# Mutating a minibinder against a DUF3795 domain-containing protein

The starting design is a helical minibinder of 91 residues that lays its second helix across a DUF3795 domain-containing protein from Chloroflexota. All structures and effects on binding described here are computed predictions, not laboratory measurements.

Target sequence, possibly one domain of the full protein: MEFFMDFILHAYCGLYCGACPILLQTKSGTSTEQCYGCKSEQTVGYCTSCGIKRCTTQKGYEFCIECPDLNTCGQMMKFVKDTNWVNQHGVLRNMEMIRCDGLSNWLKSQDNRWRCKSCDTSHSWWDETCPQCGQTVASCKEVGI

Starting design: SSLAIVEQLQRMMQEKRENSGAEDAYEDFGQMEQAVLMARKHFTLEEQAELKAIYDDVAANHETLTEEDVEGFYDQALAAIERIRQRVAGQ

Predicted structure:
């Protein structure tokens, strides 16, 4: 695979982009639209128009957890409670883990979380079976954190 | 199933129409495009292109959209999504 740029797998909001179906499709060459991560130069859809990204970028933060107003942030509360996007419900915990354990350790943990235990293939937030071997994997709906 | 996915997209866009205004359109239609891309196997290439074109128009004009403009974009998007729903329901 030829890639135009490096992937960035952490997001301003605490999402792990390495489990995004669009990013995984970009890596596999099966995407018609390419995304290299929220913080990259190439994004699609909501990640291009994201108000959380605009806010954190304007304030100079790497993550929303750096913001002193996070606990009362209406935009973040709407984001974490969005019933259409269950993958977003754990982002506050993710950012706490980044703060406590460091970004590198958190990225290793997330990489492990979103791999098939049988064949080591990366899978998306929504996968209930491994895309390569068909074994059951834990989607974002099946594991509450 | 394809029907469940398309109906979820339809409900999401109906909710956004009811609860949002022109200031929210860039993000709201961005979420429409995101949902289509994440679940693209449920849509034909023509259907994906039609919904993307609506998003592209919103994105290109987002700073100047009026409430009337946004209502028109919802009309287009929901009509397209309903046609998709009818296609998958007939399978």
């Amino acid at each position: 695979m030829e890639f135009f740029m490096d992937f960035i797998l952490h997001a301003y909001c605490g999402l792990y982009c390495g489990a995004c179906p669009i990013l995984l499709q970009t890596k596999s060459g099966t995407s018609t639209e390419q995304c290299y991560g929220c913080k990259s130069e190439q994004t699609v859809g909501y990640c291009t128009s994201c108000g959380i990204k605009r806010c954190t970028t304007q304030k100079g933060y790497e993550f929303c957890i750096e913001c002193p107003d996070l606990n009362t942030c209406g935009q973040m509360m709407k984001f974490v409670k969005d019933t259409n996007w269950v993958n977003q419900h754990g982002v506050l915990r993710n950012m706490e883990m980044i703060r406590c354990d460091g970004l590198s350790n958190w990225l290793k943990s997330q990489d492990n979380r979103w791999r098939c235990k049988s064949c080591d293939t990366s899978h998306s937030w929504w996968d209930e079976t491994c895309p390569q071997c068909g074994q059951t994997v834990a989607s974002c709906k099946e594991v509450g954190i | 199933s394809s029907l469940a996915i398309v109906e979820q997209l339809q409900r999401m866009m109906q909710e956004k129409r009811e609860n949002s205004g022109a200031e929210d359109a860039y993000e709201d239609f961005g979420q429409m495009e995101q949902a289509v891309l994440m679940a693209r196997k449920h849509f034909t290439l023509e259907e994906q292109a039609e919904l993307k074109a609506i998003y592209d128009d919103v994105a290109a004009n987002h700073e100047t959209l009026t409430e009337e403009d946004v209502e028109g974009f919802y009309d287009q998007a929901l009509a397209a999504i309903e046609r998709i729903r009818q296609r998958v329901a007939g399978q």

Along helix 2, binder Y26 and E27 sit by target S49, while binder Q31, Q34 and A35 gather around the aromatic target residues Y46 and W85. Further on, binder L37 and M38 cover target I22, and binder R40 reaches target Q25 and T30. From the flanking helices, binder M12 meets target N84 and W85, and binder K52 and Y55 meet target E33 and G45, respectively.

## Trial 1: Q34H

Binder Q34, which lies against target I22, Y46 and W85 and hydrogen-bonds to the Y46 backbone, becomes histidine. The modelled interface deteriorates sharply, so the starting design stays. Histidine keeps the same partners and the hydrogen bond, which leaves the loss unexplained by contacts. A rigid ring may fit this spot less comfortably than a flexible amide.

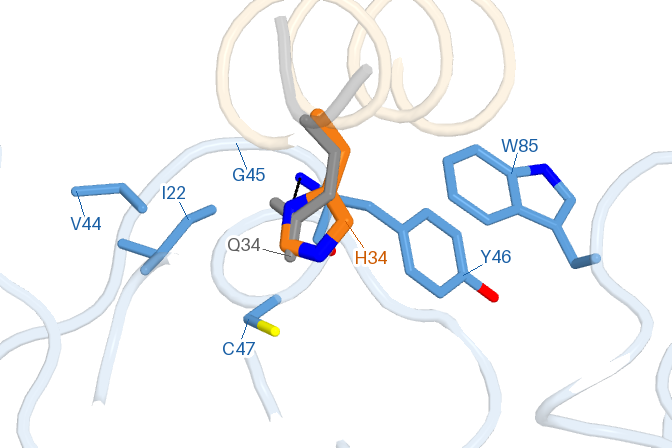
Q34H beside target I22, Y46 and W85, with the old side chain in gray, the new one in orange and target residues in blue. Each close-up shows one of several predicted models, with close polar atoms joined by dashes; some don't hold up in repeat predictions, and the text doesn't count them.

## Trial 2: M38E

Glutamate replaces binder M38, which rests on target P21, I22, W85 and W125. The modelled interface improves, and M38E is carried forward.

E38 stays against target P21 and I22, leaves W85 and W125, and hydrogen-bonds to W126. Its carbon stem and acidic tip plausibly suit a nonpolar patch with hydrogen-bond donors at its edge. Changes elsewhere may also contribute. Binder E15 gains a hydrogen bond to target N84, binder Y26 gains one to the target T48 backbone, and binder R40 trades target T30 for S31.

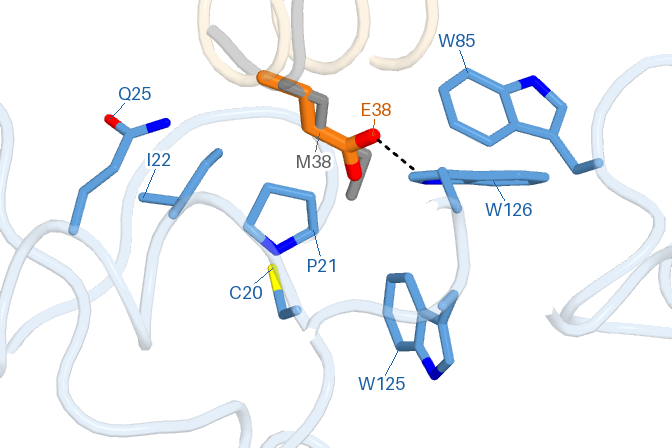
M38E among target P21, I22, W85, W125 and W126.

## Trial 3: E38Y

The new binder E38, touching target P21 and I22 and bonded to W126, is changed to tyrosine. A large deterioration of the modelled interface follows, and glutamate is retained. The ring contacts target P21, I22, W85, W125 and W126 but lacks the hydrogen bond, and binder Y26 loses its bonds to target T48 and S49. The added bulk may shift the helix enough to disturb its other end.

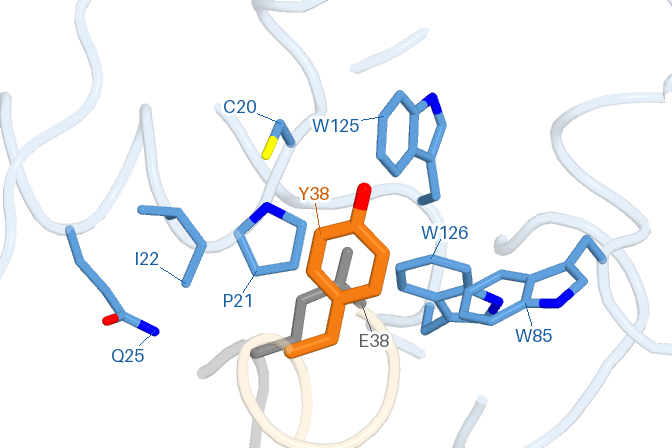
E38Y with target P21, I22, W85, W125 and W126.

## Trial 4: R40H

In the best design so far, binder R40 hydrogen-bonds to target S31. With histidine in its place, the modelled interface improves, and R40H joins M38E. H40 bonds to the backbone of target T30 and leans on T32. A more compact side chain probably settles against this loop more easily than long, charged arginine.

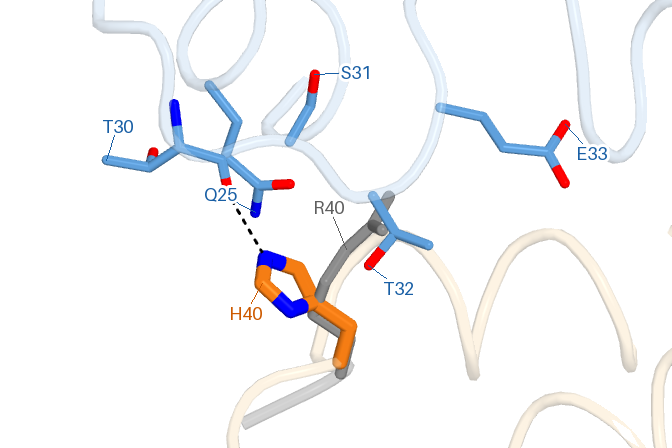
R40H beside target Q25, T30, S31 and T32.

## Trial 5: H40P

Proline takes the place of binder H40, the partner of target T30 and T32. The modelled interface is essentially unchanged, and histidine stays. P40 only grazes target Q25 and T32, while binder E33 gains contact with target G45 and binder L37 with target T32. Since the T30 bond can go, the earlier gain may owe more to removing arginine than to that bond.

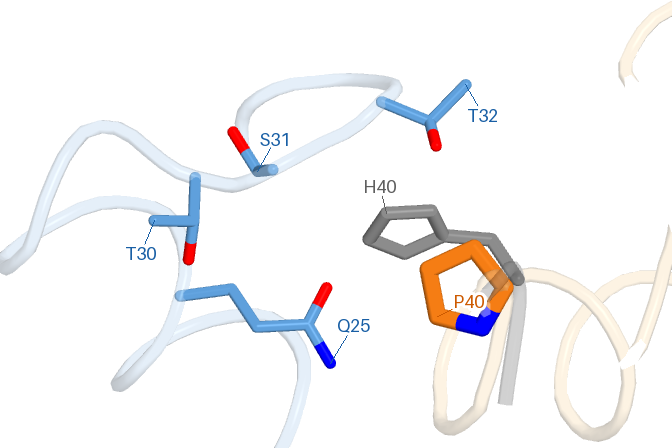
H40P near target Q25, T30, S31 and T32.

## Trial 6: D57A

Binder D57, on helix 3, has no lasting contact with the target and is trimmed to alanine. The modelled interface holds level, and the mutation is not kept. Alanine does not engage the target either, which probably explains why removing the charge matters so little.

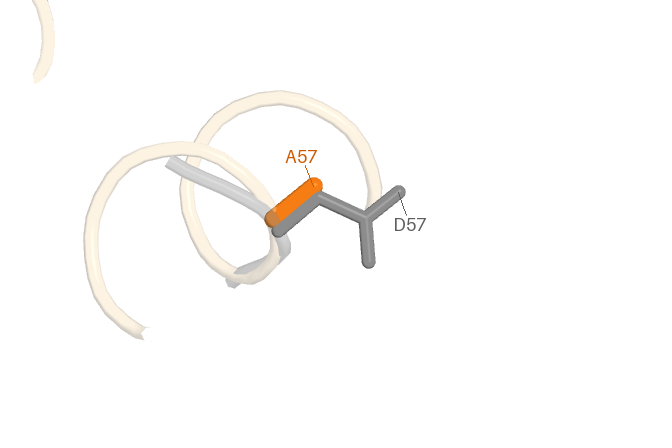
D57A, with no target residue close enough to draw.

## Trial 7: F73Y

This mutation adds a hydroxyl to binder F73, a helix 4 residue without a regular target partner. There is no appreciable change in the modelled interface, so phenylalanine remains. Tyrosine likewise finds no partner, apparently being too far from the target.

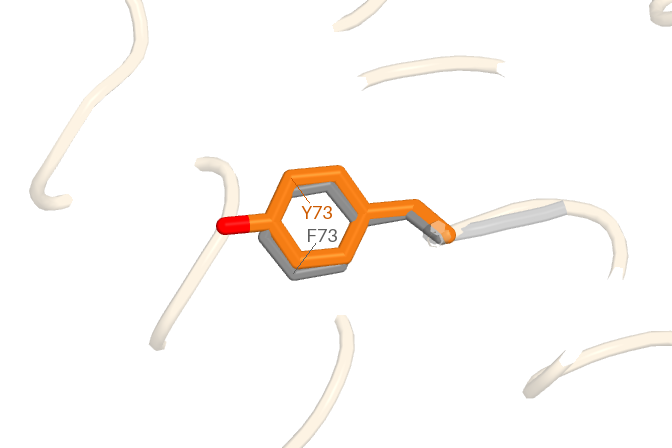
F73Y, with no target residue in drawing range.

## Trial 8: D28N + Q31Y + E33D

All three mutations fall on helix 2. Binder D28 has no consistent target contact, binder Q31 touches target Y46 and W85 and now hydrogen-bonds to D82, and binder E33 lies near the like charge of the target's own E33. The modelled interface improves, and all three are carried forward.

Binder Y31 lies against target Y46, W85 and Q88 and hydrogen-bonds to Q88. Binder D33 just brushes target G45, and binder N28 stays out of contact. Elsewhere, binder K16 forms a salt bridge with target D82, binder Y26 reaches target R54, and binder E38 meets target W85. Better aromatic packing and reduced charge repulsion are both plausible causes, but no mutation is tested alone.

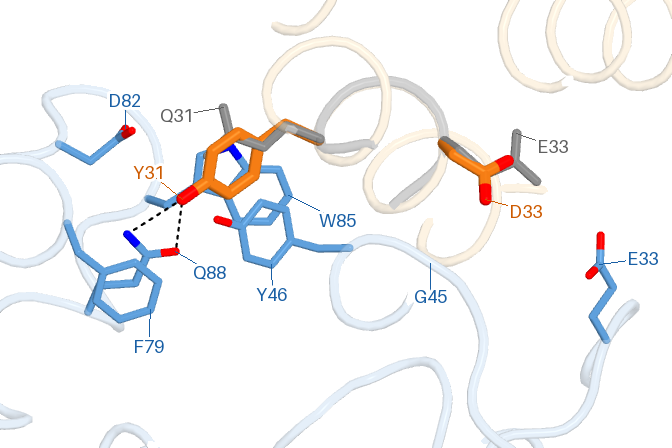
Q31Y + E33D with target E33, G45, Y46, D82, W85 and Q88.

## Trial 9: K16P + L37F + Y55W

Before these mutations, binder K16 pairs with target D82, binder L37 nestles among target I22, E33 and V44, and binder Y55 hydrogen-bonds to target S49. The modelled interface deteriorates severely, and the set is dropped. The binder can no longer be placed reliably, so there are no new contacts to interpret. Proline could disrupt helix 1, or the larger rings could crowd the target.

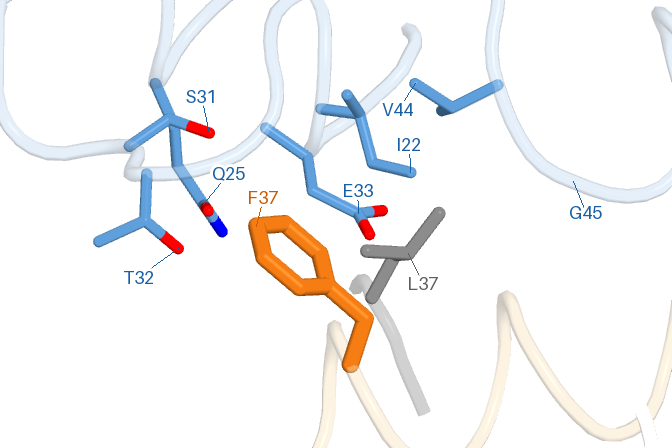
L37F with target I22, T32, E33 and V44.

## Trial 10: D24M + A35V + E38D

Binder D24 forms a salt bridge with target K78, and binder A35 touches target W85. Binder E38 contacts target P21, I22 and W85, bonding to W126 and, through backbone, to Q25. Mutating all three leaves the modelled interface about where it was, and none is adopted.

Binder M24 skims target K78, and binder V35 still touches target W85. Binder D38 keeps target P21 and Q25, while binder H40 gains a bond to that same Q25. In this combination a shorter acid seems adequate even without the bond to target W126.

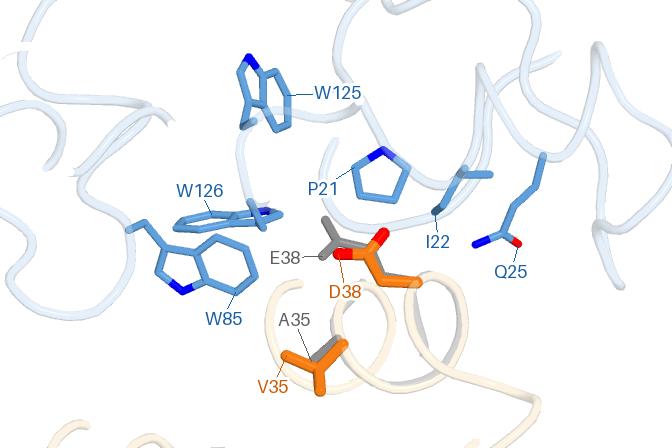
E38D + A35V near target P21, Q25, W85 and W126.

## Trial 11: G30P + A35L + K52V

These mutations replace binder G30, in light contact with target G45, Y46 and S49; binder A35, against target W85; and binder K52, salt-bridged to target E33. The result is a steep deterioration of the modelled interface, and all are discarded. No dependable binding geometry emerges. Proline within helix 2 could distort the main contact surface, though leucine's bulk and the lost salt bridge are also candidates.

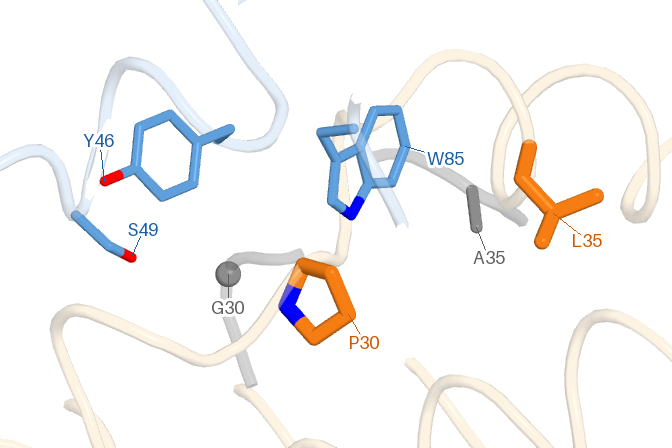
G30P + A35L laid onto the earlier design's pose, with target Y46, S49 and W85.

## Trial 12: Y55A

Binder Y55, hydrogen-bonded to target S49, is cut back to alanine. The modelled interface neither improves nor deteriorates noticeably, and tyrosine stays. A55 has no persistent target contact, which suggests that this bond from helix 3 is dispensable.

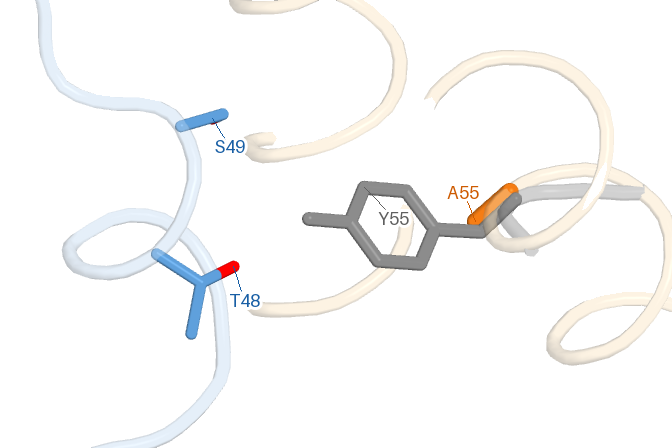
Y55A with target T48 and S49.

## Trial 13: Y26K

Lysine replaces binder Y26, which rests on target S49 and R54, hydrogen-bonds to the T48 backbone and makes a backbone bond to S49. The modelled interface deteriorates greatly, so Y26 is kept. The prediction fails to settle on a trustworthy placement. Tyrosine probably anchors this end of helix 2, whereas lysine lacks the ring and would bring positive charge near target R54.

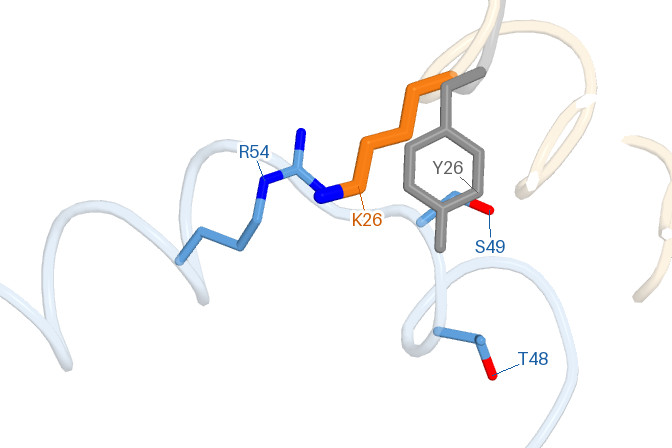
Y26K laid onto the earlier design's pose, with target T48, S49 and R54.

## Trial 14: L37Y

Binder L37, seated among target I22, E33 and V44, becomes tyrosine. This brings a major deterioration in the modelled interface, and leucine remains. The binder adopts a different pose, with Y37 against target C20, P21, I22, Y46 and W85. The original site seems unable to hold an aromatic ring, a reading consistent with the L37F combination in trial 9.

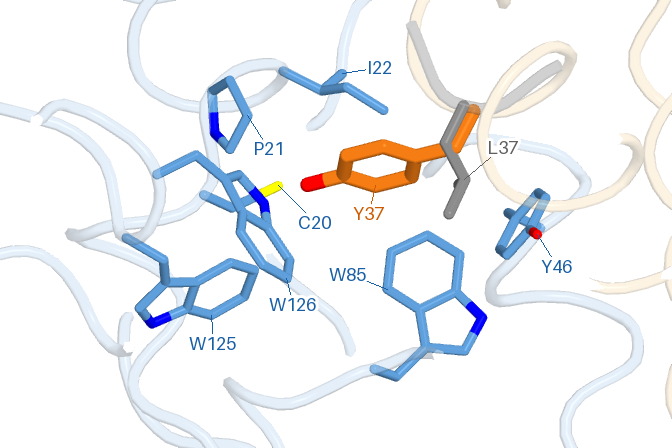
L37Y with the old binder laid onto the new pose, near target C20, P21, I22, Y46 and W85.

## Trial 15: E27D

Binder E27 touches target Y46 and hydrogen-bonds to the G51 backbone. When it is shortened to aspartate, the modelled interface stays much the same, and the mutation is not retained. D27 preserves those contacts and adds a hydrogen bond to target Y46, but binder Y26 loses its backbone bond to target S49. The gain and loss may cancel.

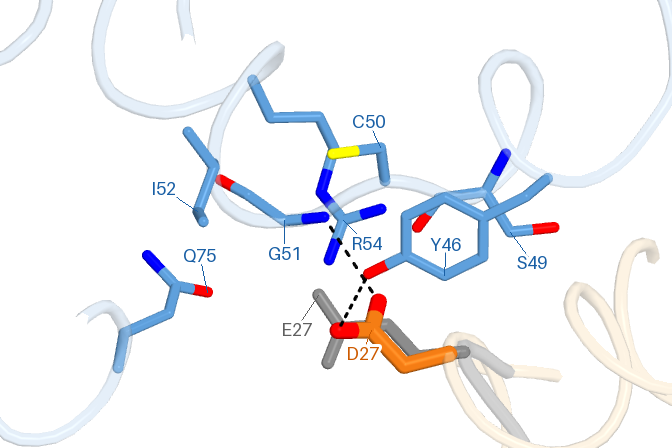
E27D beside target Y46, S49, G51 and R54.

## Trial 16: E27D + A35F + E38H

Here binder E27 starts against target Y46 and G51, binder A35 against target W85, and binder E38 against target P21, I22, Q25, W85 and W126. With the three mutations, the modelled interface deteriorates heavily, and the best design so far stands.

Binder D27 bonds to target Y46 but loses G51, and binder F35 lies on target W85. Binder H38 keeps the bond to target W126 and reaches W125, while losing Q25. Binder Y26 and H40 both lose their hydrogen bonds to the target. As E27D alone is neutral, the new rings are the likelier cause, perhaps by displacing helix 2.

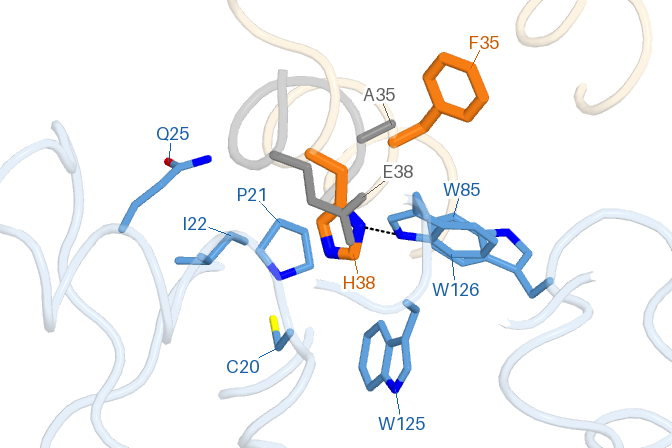
E38H + A35F with target P21, I22, W85, W125 and W126.

## Trial 17: Y31R + D33F + K52Y

This trial alters binder Y31, set against target Y46, W85 and Q88; binder D33, at the edge of target G45; and binder K52, paired with target E33. The modelled interface deteriorates by a wide margin, and nothing is carried forward. The binder's position becomes too uncertain to assign contacts. Losing the tyrosine ring, adding bulk near target G45 and breaking the salt bridge could each contribute.

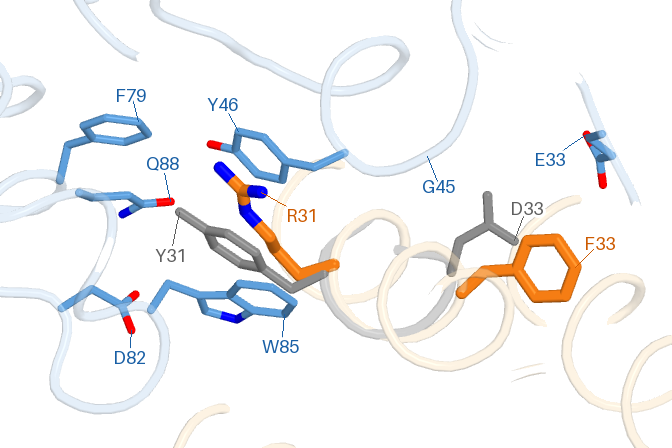
Y31R + D33F laid onto the earlier design's pose, with target E33, G45, Y46, W85 and Q88.

## Trial 18: D24S

Serine replaces binder D24, the salt-bridge partner of target K78. Little changes in the modelled interface, and aspartate stays. S24 hydrogen-bonds to the same lysine. Together with the tolerated methionine in trial 10, this suggests that the charge pair matters little.

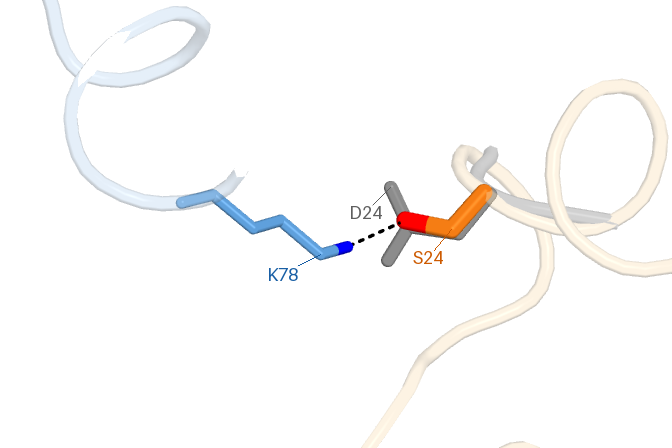
D24S beside target K78.

## The resulting design

The overall best design comes from trial 8 and carries D28N + Q31Y + E33D + M38E + R40H. Its modelled interface is greatly improved over the start and is predicted with confidence.

Final sequence: SSLAIVEQLQRMMQEKRENSGAEDAYENFGYMDQAVLEAHKHFTLEEQAELKAIYDDVAANHETLTEEDVEGFYDQALAAIERIRQRVAGQ

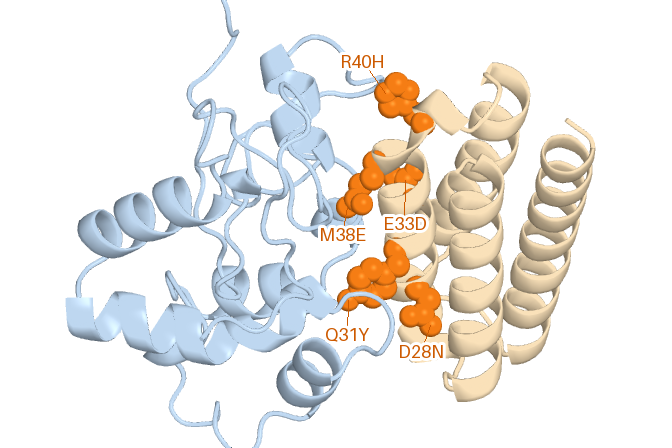
The final complex, with the target in pale blue, the binder in pale orange and side chains that differ from the start as orange spheres.

## What this target wants from a binder

The predictions favor an interface carried by helix 2. At one end, they favor tyrosine at binder position 26, against target T48, S49 and R54. In the middle, they favor glutamine at 34 beside target Y46 and W85, a small residue at 35, and leucine at 37 against target I22 and V44. Binder Y31, on the same aromatic patch, and the short D33 are favored as part of a set with N28.

At the other end, the predictions favor an acid at binder position 38, near target P21: glutamate, or aspartate in the combination tried. Binder position 40 does better with compact histidine or proline than with arginine. Binder positions 24, 55, 57 and 73 tolerate the single mutations tried, and 27 accepts either acid.

The clearest things to avoid in the binder are lysine at 26, histidine at 34 and tyrosine at 37 or 38. Combinations with proline at 16 or 30, a large residue at 35 or a replacement for K52 also fare badly, although individual blame is uncertain. Across these predictions, touching more target residues is no guarantee of improvement, and keeping helix 2 seated along its length appears to matter more.